# Mutating a minibinder against a phosphatidylserine decarboxylase family protein

The target is a phosphatidylserine decarboxylase family protein from Bacteroidota.

Target sequence: MTILQFFRDPKREFTINDGKIIAPADGKVVVIEETEEGEYFKDKRLQVSIFMSPLNVHINRYPIAGKVSFFKYHPGKFLAAWEPKSSTDNERTTVVVEHQNGTKILFRQIAGALARRIVWYCKEGDTAEQCGQMGFIKFGSRVDLFLPLGTKLDVKIGDVVKGSQSAIGSI

Starting binder sequence: QDFIERFEELARSTKDPELKRILEEAIEEARRNGESISELMTKFLERAIDYMEENPDDDFDKDELDEVFEEMMDIYFDYMKNQ

This is the structural model for those sequences.
């Protein structure tokens, strides 16, 4: 077992901004689209997906502060994380955080083809601190965010984001 | 398999000799076996990670691995857009 890019160093400066959704992971924005969120919201949401390269820091962090109002682990397949069906068919978690202003953000940790296993530390009822670590995934994984329609985004497809620092959009 | 040509161009511009070798072998296997673009990319990534784990003292260019894989992702999305 060798964790080449996985350092237990939480010393990165966080960009705490309660009016913003902050990137939950290092990676590249690969999806921005309006799509049906079929598990929790059951309506159209703005999906933003970040592909986590195998060599980036794989720590997953809460994008907003609030209460974890929903959590579910889904066993599943291990399709390549860049495949669209990975979001629905792969091993994943679903986490909903409800901000103090009433806004709910859903995000998913999604395992890829080389993932060793999703690790999560959160549970329903937890208090989420913005940028607080809620888990990690190894090797070529993905995080999906599902935001309210009309969310003003700070990113576009192809942007490289840094977890705990890059703004995704406003709440 | 029009993605093969693009990956061959990527291999030609790849500088790290082990990274280049791994990519060239994955491309050749994909061409020979009719593998999908995702299969090629997964095989490349798996082998690059295995190499790094098996050879921790090697000066394998991790930054170039990231750059190559980002380019592979661009090729992937361009290819899938035309399907």

None of these binders has been made or tested; all structures and binding effects are predictions.

## S38L+E70D

Relative to the starting design, our first running best, S38L+E70D makes a poorer predicted binder. The mutant replaces a small polar residue in binder helix 3 with a hydrophobic one and shortens an acidic side chain in helix 4. Neither design can be placed reliably on the target, so contacts cannot explain the difference.

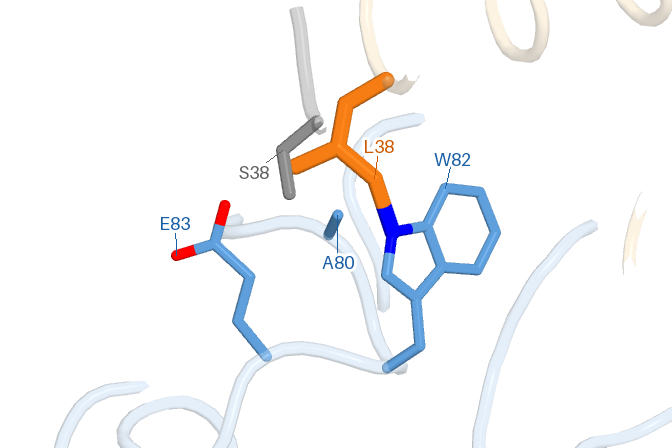
S38L beside target Ala80, Trp82 and Glu83, with the old side chain gray, the new one orange and target residues blue. In every panel, a dashed line is a polar contact in that particular model; the discussion ignores those that don't recur across predictions.

## E70Y+M73L

Applied to the running best, E70Y+M73L strongly favors predicted binding. The binder now has a well-defined position on the target. Its Tyr70 lies against target Gly27, Lys28, Ser53 and Val160, while its Leu73 meets target Phe51 and Trp82.

A tyrosine ring offers a broader packing surface than glutamate, and leucine is less flexible than methionine. Both properties plausibly help seat helix 4, although we cannot divide the credit. This mutant becomes the running best.

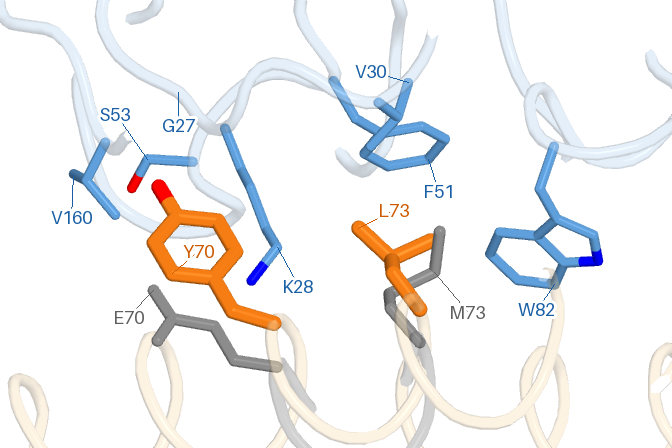
E70Y+M73L with target Gly27, Lys28, Phe51, Ser53, Trp82 and Val160.

## K62M+F69W

Predicted affinity for K62M+F69W declines from the running best. Binder Lys62 rests against target Phe6 and Leu55, whereas Met62 only grazes target Leu55 and Asn56. Binder Trp69 keeps the same target partners as phenylalanine (Phe51, Pro54 and Trp82), but binder Leu73 loses touch with that tryptophan, and binder Asp66 loses its salt bridge to target Arg8. The larger ring may be crowding its neighbors. Neither mutation is kept.

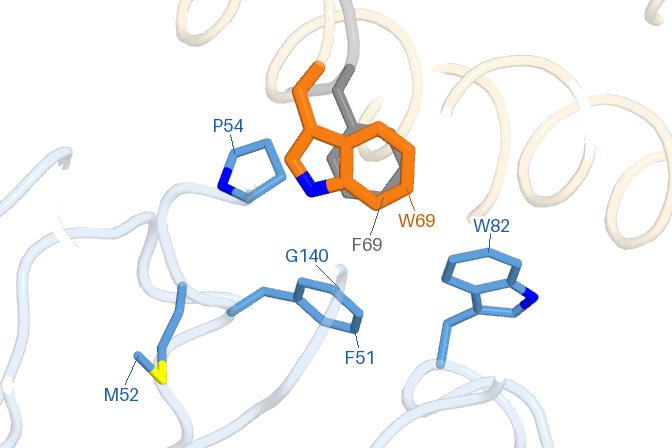
F69W among target Phe51, Pro54 and Trp82.

## S38E+K62R

S38E+K62R yields a binder expected to grip the target far less firmly than the running best. Binder Ser38 hydrogen-bonds to target Trp82 and Glu83; glutamate gives up both bonds and brings a negative charge close to that same Glu83. Binder Arg62 leaves target Phe6 and Leu55 and sits against the positive target Arg8. Each mutation thus brings like charges together, making repulsion a likely contributor.

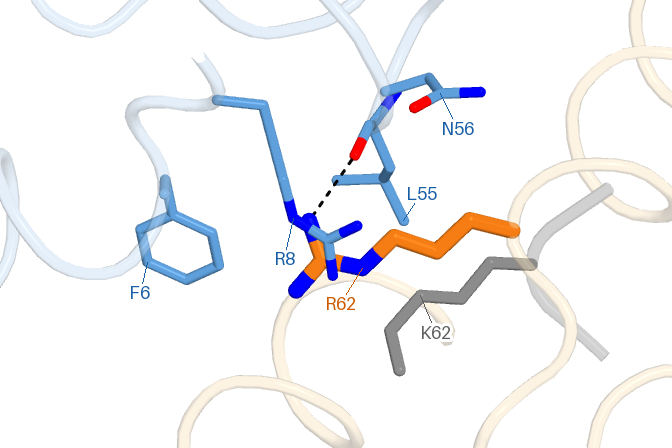
K62R near target Phe6, Arg8, Leu55 and Asn56.

## S38L+M52L

Relative to the running best, S38L+M52L makes a much poorer predicted binder. Binder Leu38 still touches target Trp82 and Glu83, but its side chain cannot form serine's hydrogen bonds. Binder Tyr76 also loses its hydrogen bond to target Glu83, and binder Leu52 keeps target Leu55 while giving up Phe6. Covering a carboxylate while removing its polar partners is generally costly, and may be the trouble here.

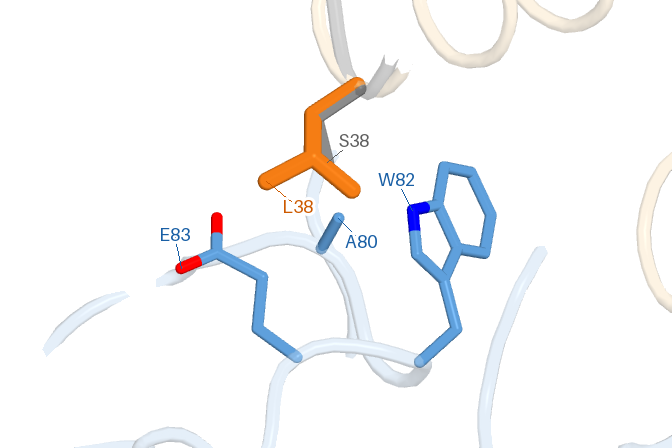
S38L next to target Ala80, Trp82 and Glu83.

## E53Y+L73A

Applied to the running best, E53Y+L73A strongly disfavors modelled binding. At binder position 53, tyrosine keeps target Phe6 and exchanges target Ile3 for Thr2. Binder Ala73 still meets target Phe51 but no longer reaches Trp82. A lone methyl group probably leaves a gap beside these aromatic rings, though the tyrosine may share the blame.

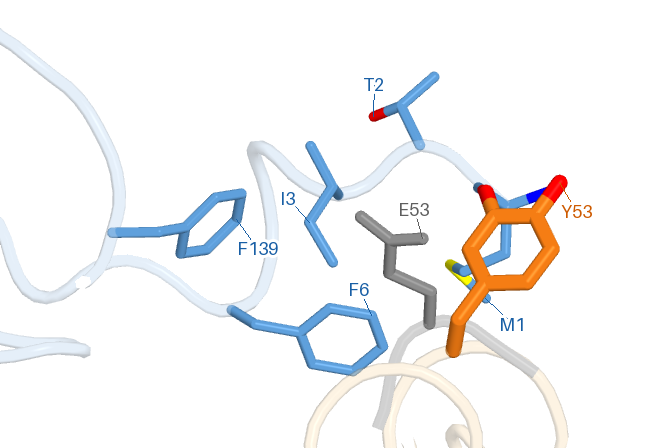
E53Y with target Thr2, Ile3 and Phe6.

## D66F+Y76I

Computed affinity for D66F+Y76I falls steeply from the running best. Before the change, binder Asp66 forms a salt bridge with target Arg8 and a hydrogen bond with target Ser53. Binder Tyr76 lies against target Trp82 and hydrogen-bonds to its backbone and to target Glu83. Neither new side chain can supply these polar links, which may be why the mutant has no dependable placement on the target.

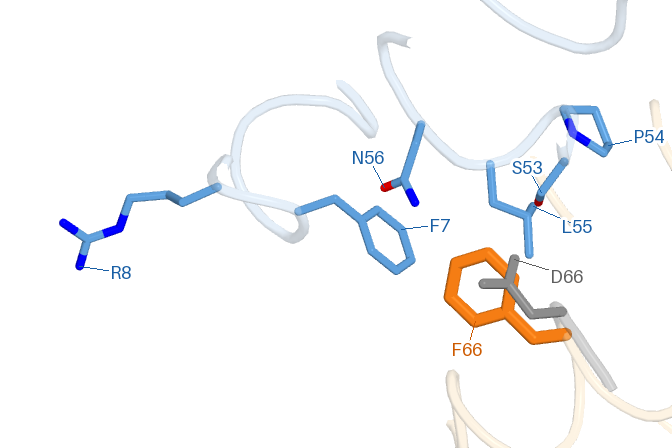
D66F with target Arg8, Ser53, Pro54, Leu55 and Asn56.

## K62W+L73M

K62W+L73M yields a binder predicted to hold the target less firmly than the running best. Binder Trp62 adds target Phe7 to lysine's partners, and binder Met73 retains target Phe51 and Trp82. Nearby contacts shift, however: binder Leu45 moves from target Leu114 to Trp82, and binder Asp66 loses its salt bridge. Extra packing at one position need not improve the interface as a whole.

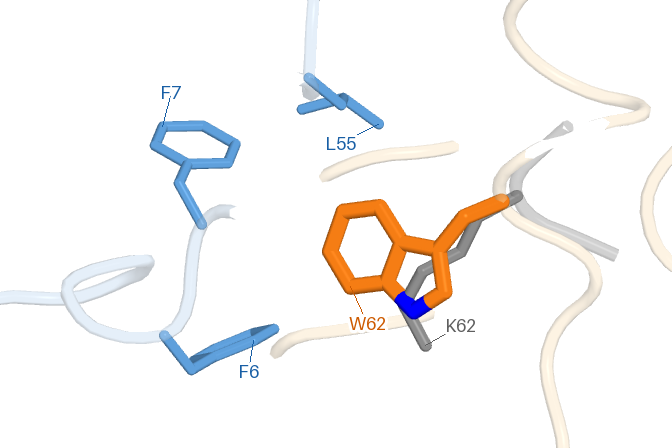
K62W beside target Phe6, Phe7 and Leu55.

## E46D+L73M

Relative to the running best, E46D+L73M makes a far poorer binder in the prediction. Binder Asp46 still touches target Leu114, and binder Met73 still touches target Phe51 and Trp82. The only evident loss is the hydrogen bond from binder Tyr76 to target Glu83, so the contacts do not readily explain so large a drop.

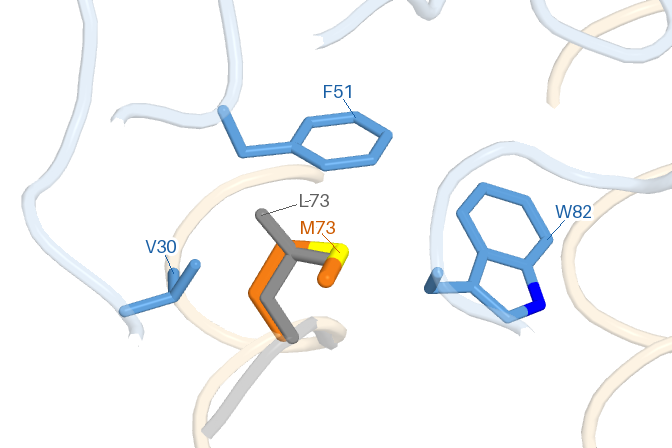
L73M with target Val30, Phe51 and Trp82.

## Y76I+F77T

Applied to the running best, Y76I+F77T is predicted to disfavor binding. Binder Ile76 stays against target Trp82 but lacks tyrosine's hydrogen bonds to that residue's backbone and to target Glu83. Binder Thr77 makes no lasting contact where phenylalanine reaches target Val30. This end of helix 4 seems to benefit from the reach of aromatic side chains.

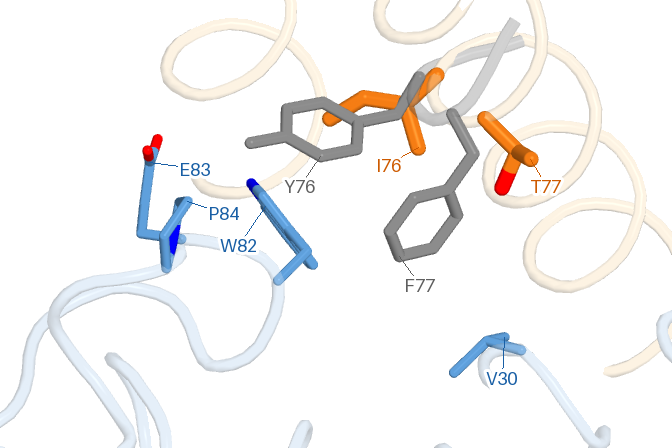
Y76I+F77T near target Val30, Trp82, Glu83 and Pro84.

## T42M+Y70S

Expected affinity for T42M+Y70S declines from the running best. Binder Thr42 only brushes target Ala80, Trp82 and Ala113, while methionine settles against these and target Leu114. Binder Ser70 hydrogen-bonds to target Lys28 but gives up the ring's broad packing, and binder Tyr76 loses its bond to the target Trp82 backbone. The new contacts apparently fail to repay these losses.

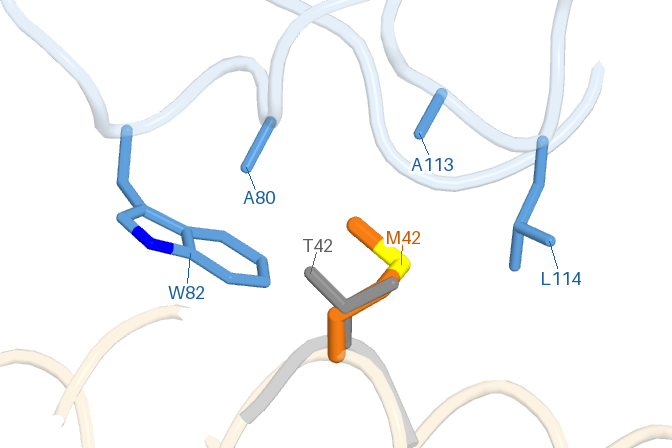
T42M among target Ala80, Trp82, Ala113 and Leu114.

## F60L+L65F

F60L+L65F yields a binder predicted to grip the target far more firmly than the running best. Binder Phe65 covers target Pro54 as well as Leu55, leucine's only partner. In a binder loop, Leu60 lightly touches target Leu55, where phenylalanine has no steady contact. Binder Thr42 and Ile49 gain target Leu114, and binder Leu45 moves from target Pro54 to Leu55.

Better hydrophobic packing across helices 3 and 4 is a plausible explanation, though neither mutation is tested alone. The salt bridge from binder Asp66 to target Arg8 disappears, so it seems dispensable. This mutant, which retains E70Y+M73L, becomes the running best.

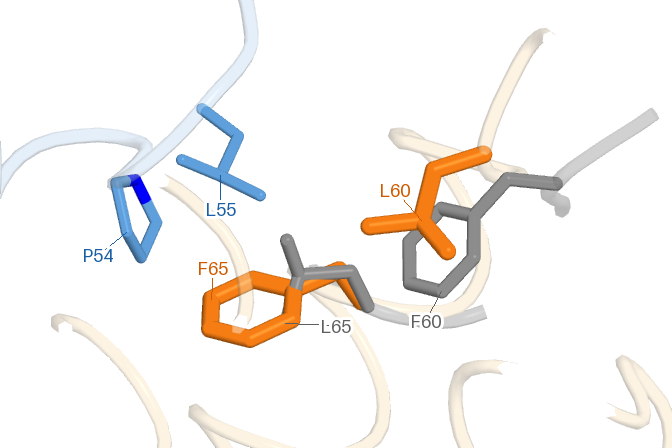
F60L+L65F beside target Pro54 and Leu55.

## R6L+M52L

Relative to the running best, R6L+M52L makes a roughly equivalent predicted binder. Binder position 6, in helix 1, has no lasting target contact with either side chain, and binder Leu52 meets target Leu55 as methionine does. This tolerance points toward S38L as the costly part of S38L+M52L, although the background has since changed. The running best stays as it is.

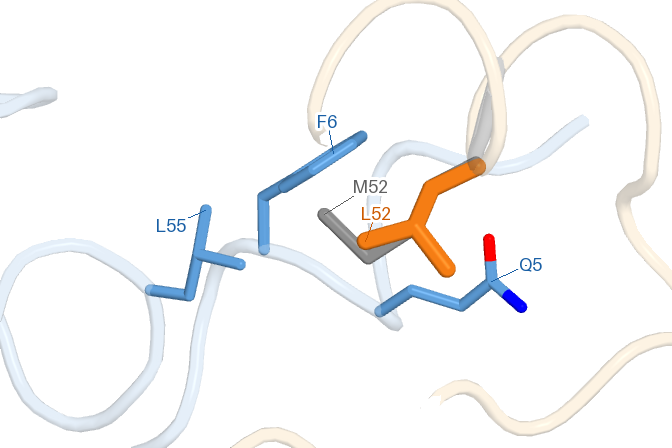
M52L with target Gln5, Phe6 and Leu55.

## D66R+Y76E

Applied to the running best, D66R+Y76E heavily disfavors computed binding. In the running best, binder Asp66 fits against target Ser53 and Pro54 and hydrogen-bonds to target Ser53, Asn56 and the Leu55 backbone. Arginine is longer and donates hydrogen bonds where aspartate accepts them. Binder Glu76 puts a charge where a ring meets target Trp82. Either mismatch could explain why this mutant cannot be placed reliably.

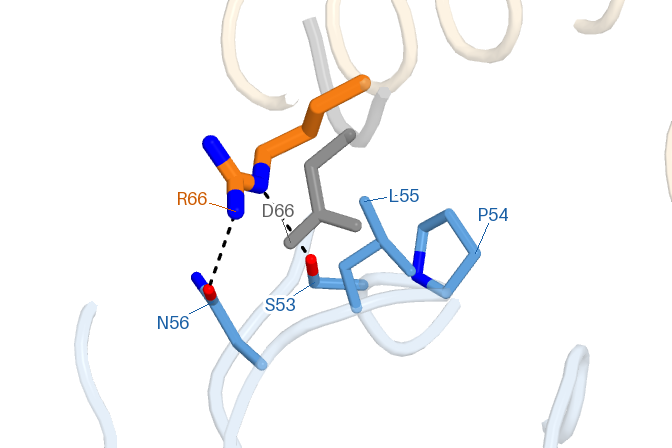
D66R with target Ser53, Pro54, Leu55 and Asn56.

## D66V+Y70Q

Modelled affinity for D66V+Y70Q drops sharply from the running best. Binder Val66 touches target Pro54 and Leu55 but makes none of aspartate's hydrogen bonds. Binder Gln70 keeps only target Lys28, losing Gly27, Pro54 and Val160. Binder helix 3 also sheds contacts with target Leu55 and Leu114. Losing a polar anchor and an aromatic surface together probably outweighs the packing gained elsewhere.

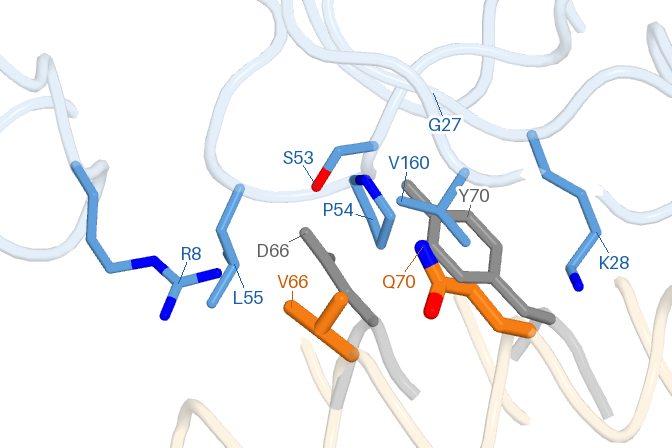
D66V+Y70Q with target Gly27, Lys28, Ser53, Pro54, Leu55 and Val160.

## M52I+P56G

M52I+P56G yields a binder expected to grip the target about as firmly as the running best. Binder Ile52 touches target Phe6 instead of Leu55, exchanging one hydrophobic partner for another. Binder loop position 56 makes no steady contact as proline or glycine. Both positions appear tolerant, but neither mutation is carried forward.

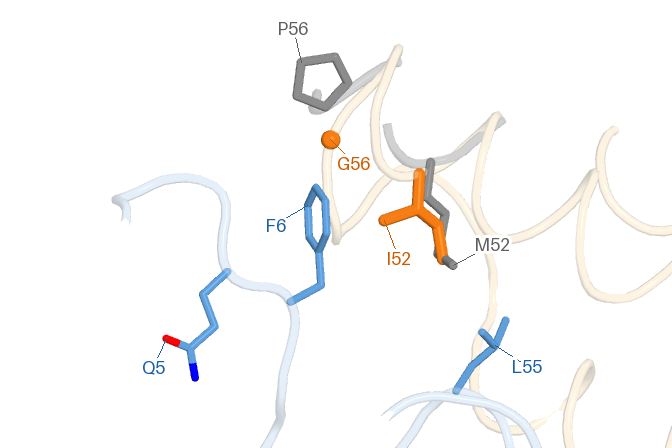
M52I+P56G shown with target Gln5, Phe6 and Leu55.

## T42I+Y76L

Relative to the running best, T42I+Y76L makes a poorer predicted binder. Binder position 42 switches from target Leu114 to Trp82, which binder Leu76 also touches, as tyrosine does. Binder Ser38 loses its hydrogen bond to target Glu83, binder Leu45 slips from target Leu55 to Pro54, and binder Ile49 leaves target Leu114. The pattern suggests a less favorable seating of helix 3, which either mutation might cause.

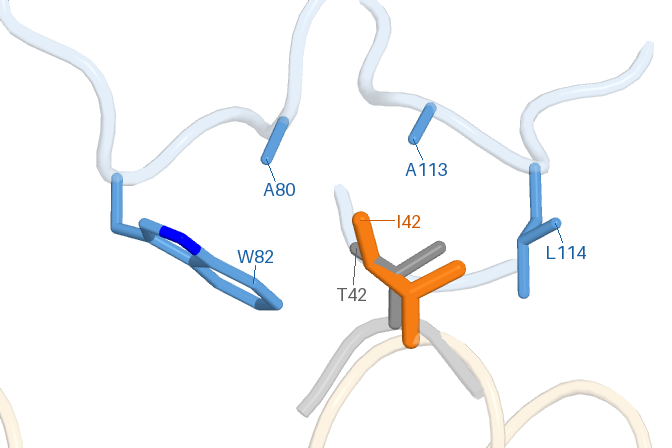
T42I among target Ala80, Trp82, Ala113 and Leu114.

## I49M+D74G

Applied to the running best, I49M+D74G strongly disfavors predicted binding. Binder Met49 keeps target Leu114 and Phe139 and adds Phe6 and Leu55, but binder Leu45 and Lys62 lose their own contacts with target Leu55. Binder Gly74 gives up aspartate's salt bridge to target Lys28, and glycine also tends to destabilize helices. Displaced packing, the missing charge pair and a looser helix 4 could all contribute.

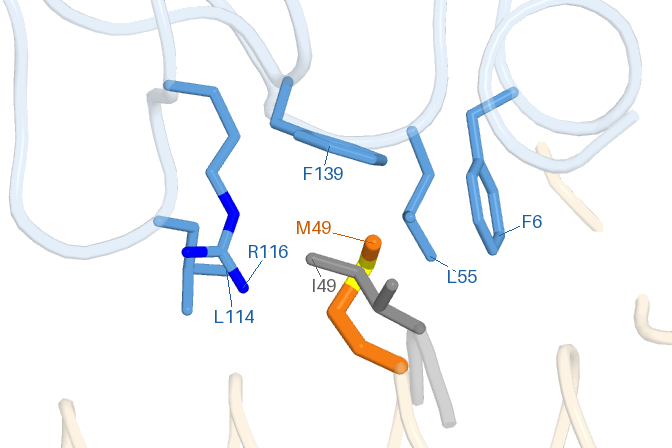
I49M with target Phe6, Leu55, Leu114 and Phe139.

## The final design: F60L+L65F+E70Y+M73L

The overall best combines E70Y+M73L with F60L+L65F. It is predicted to bind far better than the starting design, through a confidently modelled interface on binder helices 3 and 4.

Final binder sequence: QDFIERFEELARSTKDPELKRILEEAIEEARRNGESISELMTKFLERAIDYMEENPDDDLDKDEFDEVFYEMLDIYFDYMKNQ

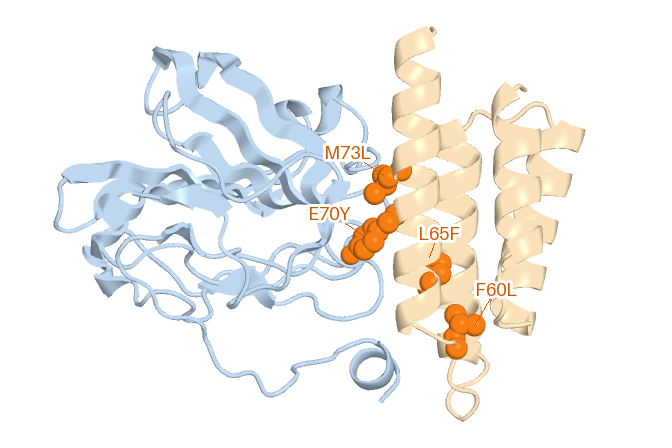
The final complex, with the target pale blue, the binder pale orange and the side chains changed by F60L+L65F+E70Y+M73L as orange spheres.

## What this target wants from a binder

The predictions favor a broad hydrophobic face on binder helix 4. Binder Phe65 covers target Pro54 and Leu55, binder Phe69 and Leu73 meet target Phe51 and Trp82, and binder Tyr70 spans target Gly27, Lys28, Pro54 and Val160. Aromatic rings at binder positions 76 and 77 extend this face to target Trp82 and Val30. From helix 3, binder Thr42, Leu45 and Ile49 gather around target Leu114, while binder position 52 accepts methionine, leucine or isoleucine.

Around this packing, the predictions favor short, well-matched polar side chains: serine at binder position 38 for target Trp82 and Glu83, aspartate at 66 for the target loop from Ser53 to Asn56, and aspartate at 74 for target Lys28.

Because the mutations come in pairs, these individual preferences remain inferences. Taken together, the predictions argue against placing like charges beside target Glu83 or Arg8, replacing the binder's hydrogen-bonding anchors with hydrophobic residues, shrinking binder positions 70 or 73, and adding bulk that wins new contacts at its neighbors' expense.